A helical minibinder against DNA-deoxyinosine glycosylase

The starting design is a 68-residue helical minibinder that lays its second helix across DNA-deoxyinosine glycosylase, a DNA repair enzyme from Pseudomonadota. Every structure and outcome described here is a computed view of the interface, with no laboratory measurement behind it.

Target sequence: MTSPIPEAVTGLPPVLPQRCTLLVLGSLPGRASLAAQRYYAHPRNQFWRLMEAATGESLQALDYPERLAQLRGCGIGLWDVIASARRESSLDADIRAAVANPLANLVDRLPDLRAIACNGALSAATAQRLLGGRDLPIVALPSSSPAYTLSFADKAQAWRALAAFVERPPGRGDAIAV

Starting binder sequence: MTKEEKVKELLKEIKKKIDDPVLFIGYRIILLKSIDDDKFLQAAKEVADEKFEDVDEIYDKIIEAKKK

Folding the sequences together gives this model.
Amino acid sequence: MTSPIPEAVTGLPPVLPQRCTLLVLGSLPGRASLAAQRYYAHPRNQFWRLMEAATGESLQALDYPERLAQLRGCGIGLWDVIASARRESSLDADIRAAVANPLANLVDRLPDLRAIACNGALSAATAQRLLGGRDLPIVALPSSSPAYTLSFADKAQAWRALAAFVERPPGRGDAIAV
Amino acid sequence: MTKEEKVKELLKEIKKKIDDPVLFIGYRIILLKSIDDDKFLQAAKEVADEKFEDVDEIYDKIIEAKKK
């Protein structure tokens, strides 16, 4: 009995490890993700399973805070290319409001960043336009959306390229630290 | 018809067909991003009656249609 249609959509805050070597960018969080305030919350989205393929680390079996801790341990940050958008506005206001996140500003503050990975073609096109002049690889990935037609195996093969840009998780084999 | 008028008319049609407000917002962003690309806007019109699960699917379907 509520009004379910928001006037505007505000994207999720970035998830950033202390040392970020890979930043993964989506386009805009979907309805399930916004409602839950969690990245890739839709149960059919393949992101977490694809990240297992890319990192070799367990993620799907973890609850969300532990998934984020695991990604941060691998040096992986998360964001989206779109910051906010209004449901209705004048066209002139929309053009001036330009809804992209300030990707260049964030990237400038990540001295250890080795690559940007783009989850889907919209993210890749946007990131290339905003960051393409930099000496920083931008890796375009097939979308983790279940609607994208590639098989999981083919998506996973593409996502495994991310392994070159991640760190070893803390505590592997040397687990003296608390 | 101006580019702005074309986008406004297309958004009116799309708004009638899409119930998910996040999906509609994503569609609008995509059209505005490509406002100077007449072929993109025509392709968007051609796929406007389809059902989509997410914004990435919308973008993919439009660029696929544009290539024809």

Along that helix, binder Val22, Ile25, Ile29, Ile30 and Leu32 form a hydrophobic face. The first helix rests against target Glu88 and Leu91, while an acidic stretch from binder Glu53 to Asp60 meets target Ser27, Arg44, Ser145, Ala147 and Tyr148. All mutations are in the binder, and each mutant is compared with its parent, the best design up to that point.

The first mutant is Ile25Tyr + Asp56Asn. Ile25 nestles against target Val9, Ala85, Arg86 and Arg87, and Asp56 hydrogen bonds to target Ser27. Predicted binding is greatly reduced, and the binder has no reliable placement. The ring may be too bulky, or the neutral amide a weaker partner for the serine.

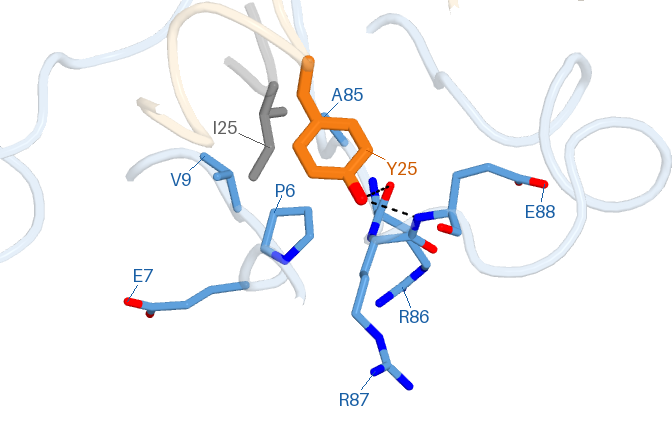
Ile25Tyr is shown with the old side chain gray, the new one orange, and target residues including Val9, Ala85 and Arg87 blue. Dashes in these pictures mark polar contacts in a single prediction; the text counts only contacts that most of the models share.

In Gly26Tyr + Arg28Glu, the original glycine grazes target Leu28, while the arginine pairs with target Asp94 and hydrogen bonds to the backbone of target Arg86 and Arg87. This mutant comes out far behind in the prediction. Its geometry is uncertain, but tyrosine could crowd a close approach, and glutamate could repel the aspartate.

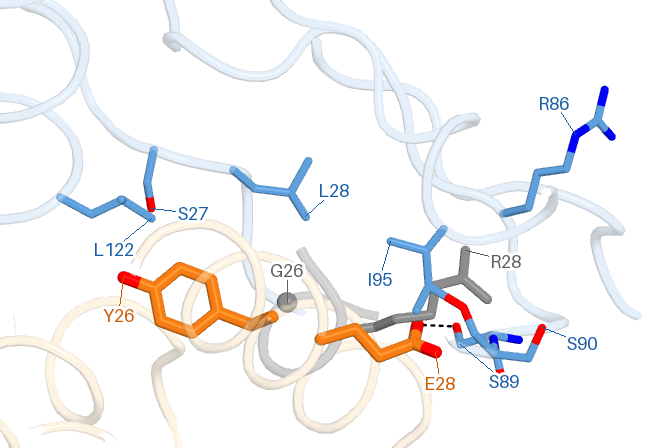
Gly26Tyr and Arg28Glu appear with target Leu28, Arg86 and Ile95.

Ile30Gln + Asp54Asn alters a hydrophobic contact with target Leu122 and a hydrogen bond to target Ser145. The pair is computed to be strongly unfavorable, and no dependable pose emerges. A polar amide probably suits the leucine poorly, though the lost charge may also matter.

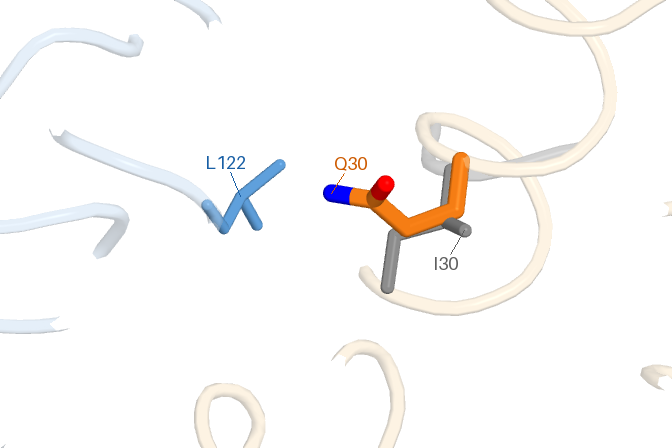
Ile30Gln is overlaid on the parent's pose beside target Leu122.

Glu4Leu + Arg28Gln + Leu32Phe + Glu53Arg replaces two residues touching target Leu91, Glu4 and Leu32, along with the salt bridge partners of target Asp94 and Arg44. The result is a much poorer predicted binder with no settled position. Placing arginine opposite target Arg44 is one plausible cause among several.

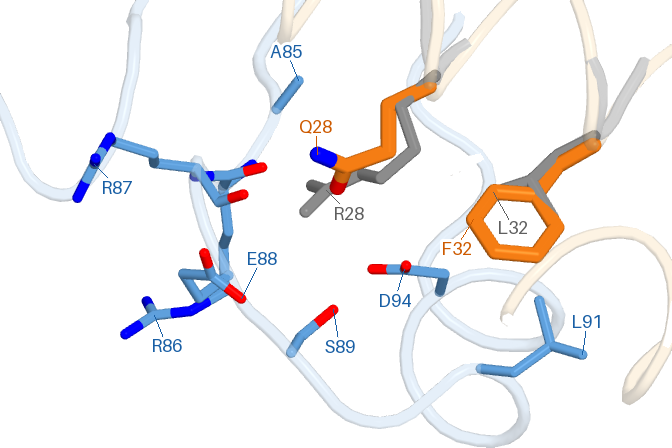
Arg28Gln and Leu32Phe are laid onto the parent's pose near target Arg87, Leu91 and Asp94.

Lys15Arg + Phe24Leu changes a lysine paired with target Glu88 and a phenylalanine that brushes target Arg87. Predicted binding falls sharply. The complex cannot be modelled with confidence, and the original contacts do not explain so large an effect.

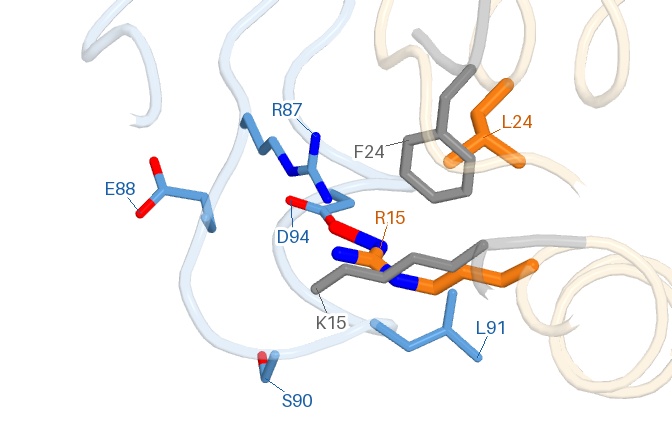
Lys15Arg and Phe24Leu are drawn with target Arg87, Glu88 and Leu91.

Next comes Glu4Arg + Ile25Met + Ile29Val + Val55Ile. Glu4 touches target Leu91, the isoleucines cover a target patch including Val9, Ile82 and Ala85, and Val55 skims target Leu28 and Leu122. The combination is computed to be unfavorable. With no trustworthy pose, disturbed packing is only a guess at the cause.

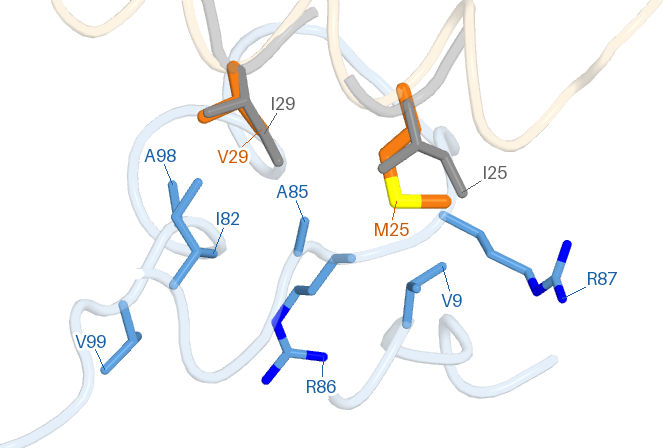
Ile25Met and Ile29Val appear beside target Val9, Ile82 and Ala85.

Lys8Gly + Ile30Val shortens side chains resting on target Leu91 and Leu122, respectively. Predicted binding is reduced. Gly8 makes no lasting contact and Val30 scarcely reaches its leucine. Binder Val22 picks up target Val9, but binder Glu4 and Leu32 each lose a contact. Thinner packing is a likely reason, and glycine may also loosen the first helix.

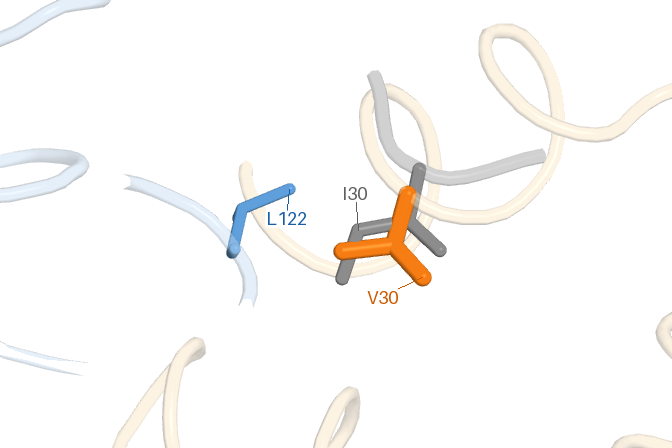
Ile30Val is shown next to target Leu122.

Phe24Leu + Ile25Glu + Ile29Val + Ser34Asp is again made from the starting design. Phe24 lightly meets target Arg87, the isoleucines occupy the patch around target Ala85, and Ser34 has no regular partner. This mutant comes out ahead in the prediction and becomes the parent, with all four mutations retained.

Val29 keeps hold of target Ile82, Glu25 lies loosely by target Leu28 and Ala83 to Ala85, and Asp34 just reaches target Arg129. Leu24 has no steady contact, and the salt bridge from binder Lys15 is among several interactions lost. The contacts thus offer little explanation, although added negative charge may complement this arginine-rich surface.

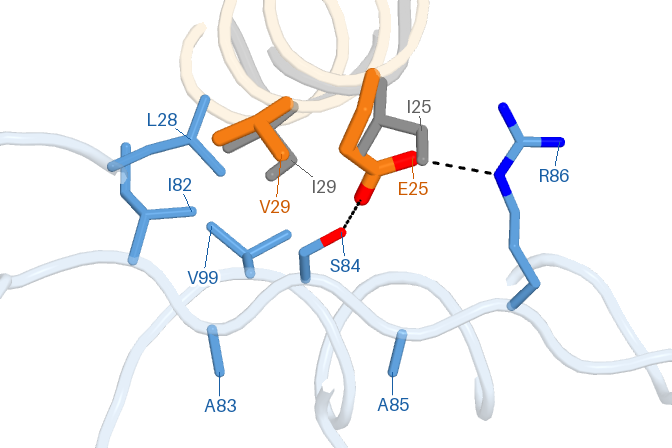
Ile25Glu and Ile29Val are drawn with target Ile82, Ser84 and Ala85.

On the new parent, Val22Tyr + Val29Glu + Leu32Asn + Ile63Phe changes four aliphatic residues. Val22 sits against target Gly30 and Arg31, Val29 against target Ile82, and Leu32 now against target Ile95, while Ile63 grazes target Ala121. Predicted binding is severely reduced, with no credible pose. Polar groups facing the two target isoleucines are probably costly, and the rings may not fit.

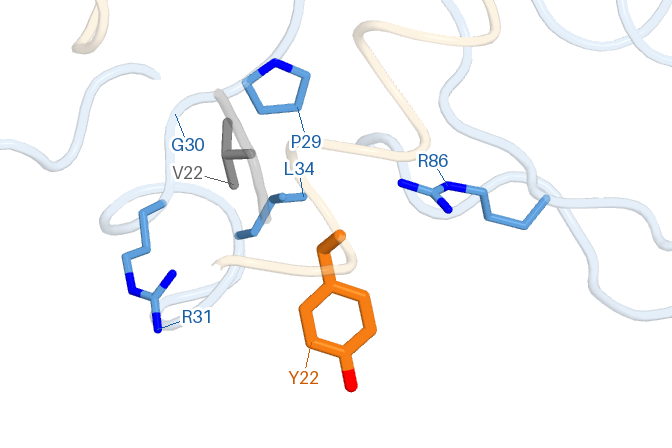
Val22Tyr is overlaid on the parent's pose near target Gly30, Arg31 and Leu34.

In Lys8Trp + Arg28Tyr + Lys33Tyr + Tyr59Met, the outgoing Lys8 touches target Leu91, and Arg28 now only skims target Ala85 and Ala98. Lys33 lies along target Leu122, Ala125 and Arg129, and Tyr59 covers target Ala121 and Leu122. The mutant is a poorer predicted binder.

The binder shifts, bringing Trp8 and Tyr28 onto target Ile95 and Arg96 and Tyr33 onto target Thr126 and Arg129, while Met59 keeps the tyrosine's partners. Binder Val22 leaves target Gly30, and binder Leu32 leaves target Ile95. The rings may make their contacts at the expense of the existing fit.

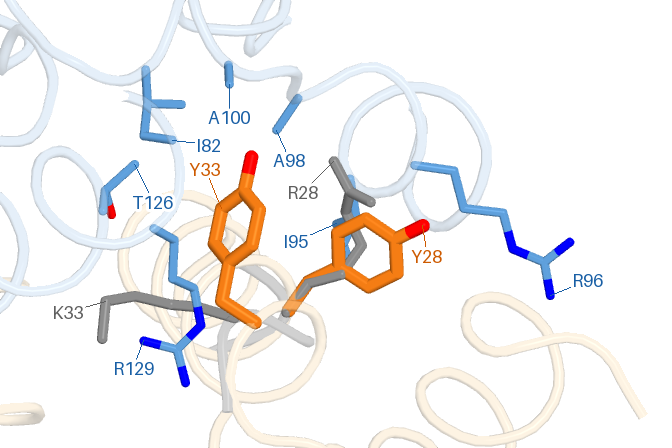
Lys33Tyr and Arg28Tyr appear with target Ile95, Arg96, Thr126 and Arg129, the parent laid onto the mutant's pose.

Leu32Arg + Glu57Asp alters the side chains lying against target Ile95 and Ala147. It is computed to be highly unfavorable, leaving the binding mode unresolved. A charge beside the isoleucine is a likely liability, though the shorter acid could contribute.

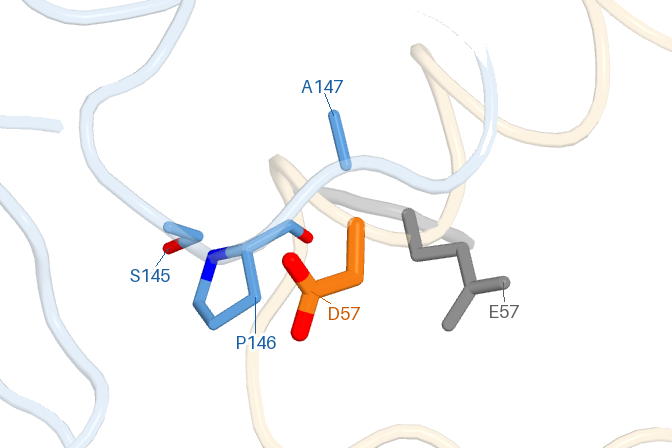
Glu57Asp is shown with target Ser145, Pro146 and Ala147.

Lys33Ala + Val55Pro removes the lysine beside target Arg129 and a valine that now rests on target Leu28. The prediction puts it far behind, without a clear pose. Alanine should relieve repulsion but sacrifices packing, and proline may distort the backbone within the acidic stretch.

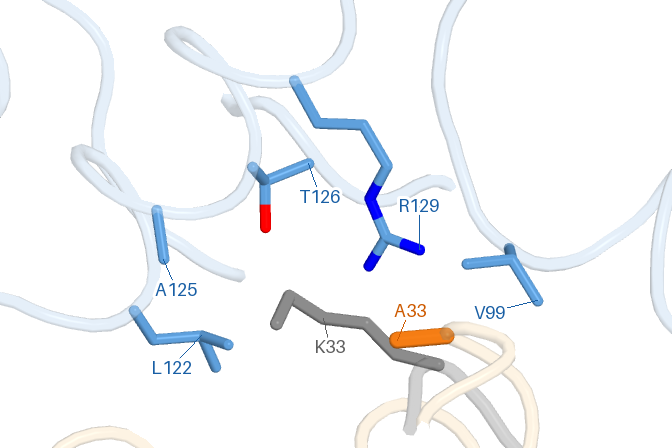
Lys33Ala is laid onto the parent's pose near target Leu122, Ala125 and Arg129.

Lys17Gln + Leu24Phe + Glu25Leu + Val29Ile changes two residues without steady contacts, the glutamate near target Ala85 and the valine on target Ile82. Predicted binding declines. Yet Leu25 fits against target Val9, Ala85 and Arg87, and Ile29 adds target Ala98. Since binder Asp34 is still present, this near reversal suggests that the parent's advantage involves more than that aspartate, perhaps Glu25.

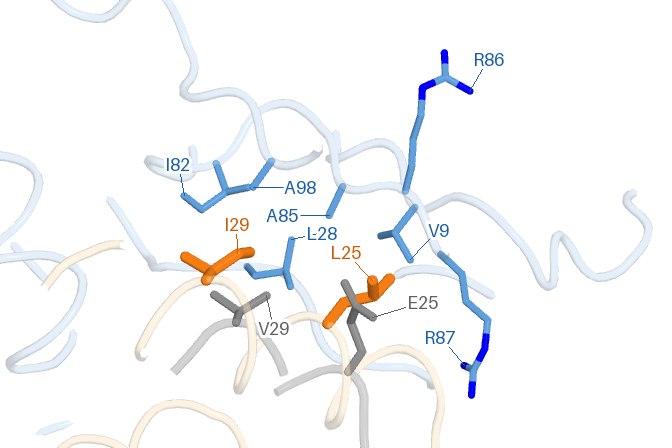
Glu25Leu and Val29Ile appear with target Val9, Ile82, Ala85 and Ala98.

In Glu4Gln + Val22Arg + Glu25Met + Glu57Asp, the original Glu4 and Glu25 lie loosely by target Leu91 and Ala85, Val22 meets target Gly30 and Arg31, and Glu57 meets target Ala147. This is a far poorer predicted binder.

In a shifted pose, Arg22 spreads across the target and hydrogen bonds to its Pro29 backbone, but comes close to its Arg31. Met25 settles on target Ile82 and Ala85, and Asp57 takes over the bond to target Ser145 from binder Asp54. Repulsion between the arginines and displacement of the acidic stretch may outweigh the added packing.

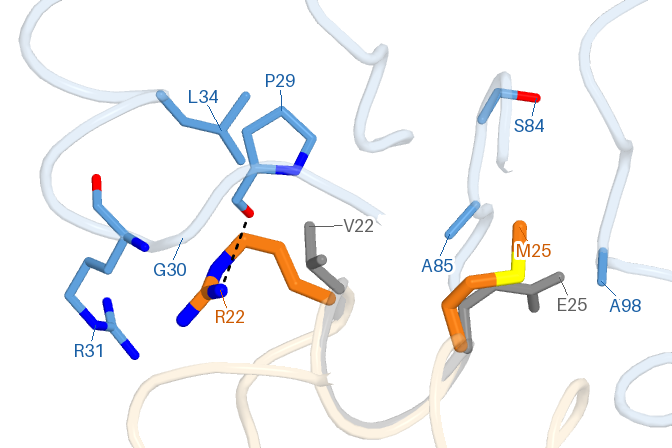
Val22Arg and Glu25Met are drawn with target Pro29, Arg31 and Ala85, the parent laid onto the mutant's pose.

Lys3Pro + Lys33Met replaces one lysine with no regular target contact and another whose charge sits close to target Arg129. Predicted binding is improved, and both mutations are kept. Met33 rests on target Thr126 and preserves the backbone hydrogen bond to target Arg129. Methionine plausibly removes repulsion while offering packing that alanine cannot. Pro3 makes no steady contact, but its contribution cannot be separated.

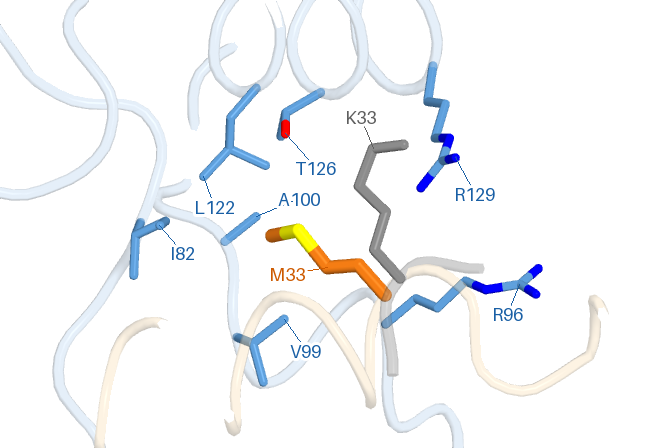
Lys33Met is shown among target Leu122, Thr126 and Arg129.

This last mutant is the best overall and a much better predicted binder than the start. It carries Lys3Pro + Phe24Leu + Ile25Glu + Ile29Val + Lys33Met + Ser34Asp, and its interface is modelled with confidence.

Final binder sequence: MTPEEKVKELLKEIKKKIDDPVLLEGYRVILLMDIDDDKFLQAAKEVADEKFEDVDEIYDKIIEAKKK

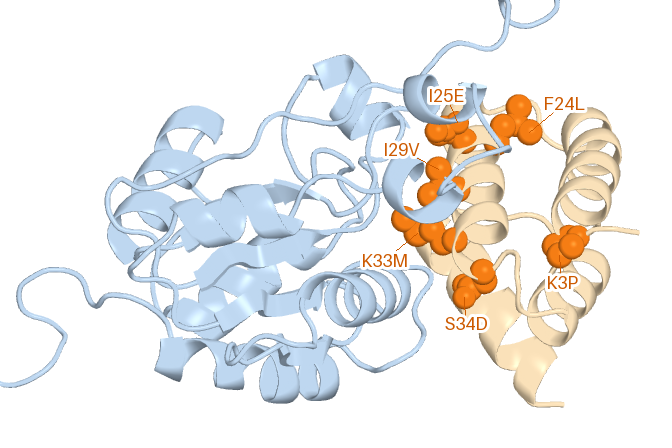
The final complex has the target in pale blue and the binder in pale orange, with side chains that differ from the start as orange spheres.

The predictions favor a binder with a compact hydrophobic face bordered by acids. Binder Val22 lies on target Leu28 and Gly30, Val29 on target Ile82 and Val99, Ile30 and Tyr59 on target Leu122, and Leu32 on target Ile95. Position 33 appears to suit a long, flexible, neutral side chain, and position 25 a glutamate, which in the final model hydrogen bonds to the backbone of target Ala85. Around this face, binder Asp20, Asp34, Asp36 and Glu53 pair with target Arg31, Arg129, Arg96 and Arg44, respectively, while binder Asp54 and Asp56 hydrogen bond to target Ser145 and Ser27.

Because every mutant combines changes, the preferences at single positions remain inferences. Taken together, the predictions favor keeping the acidic stretch intact and avoiding positive charges beside the target's arginines, polar side chains at binder positions 29, 30 and 32, and new aromatic rings along the second helix.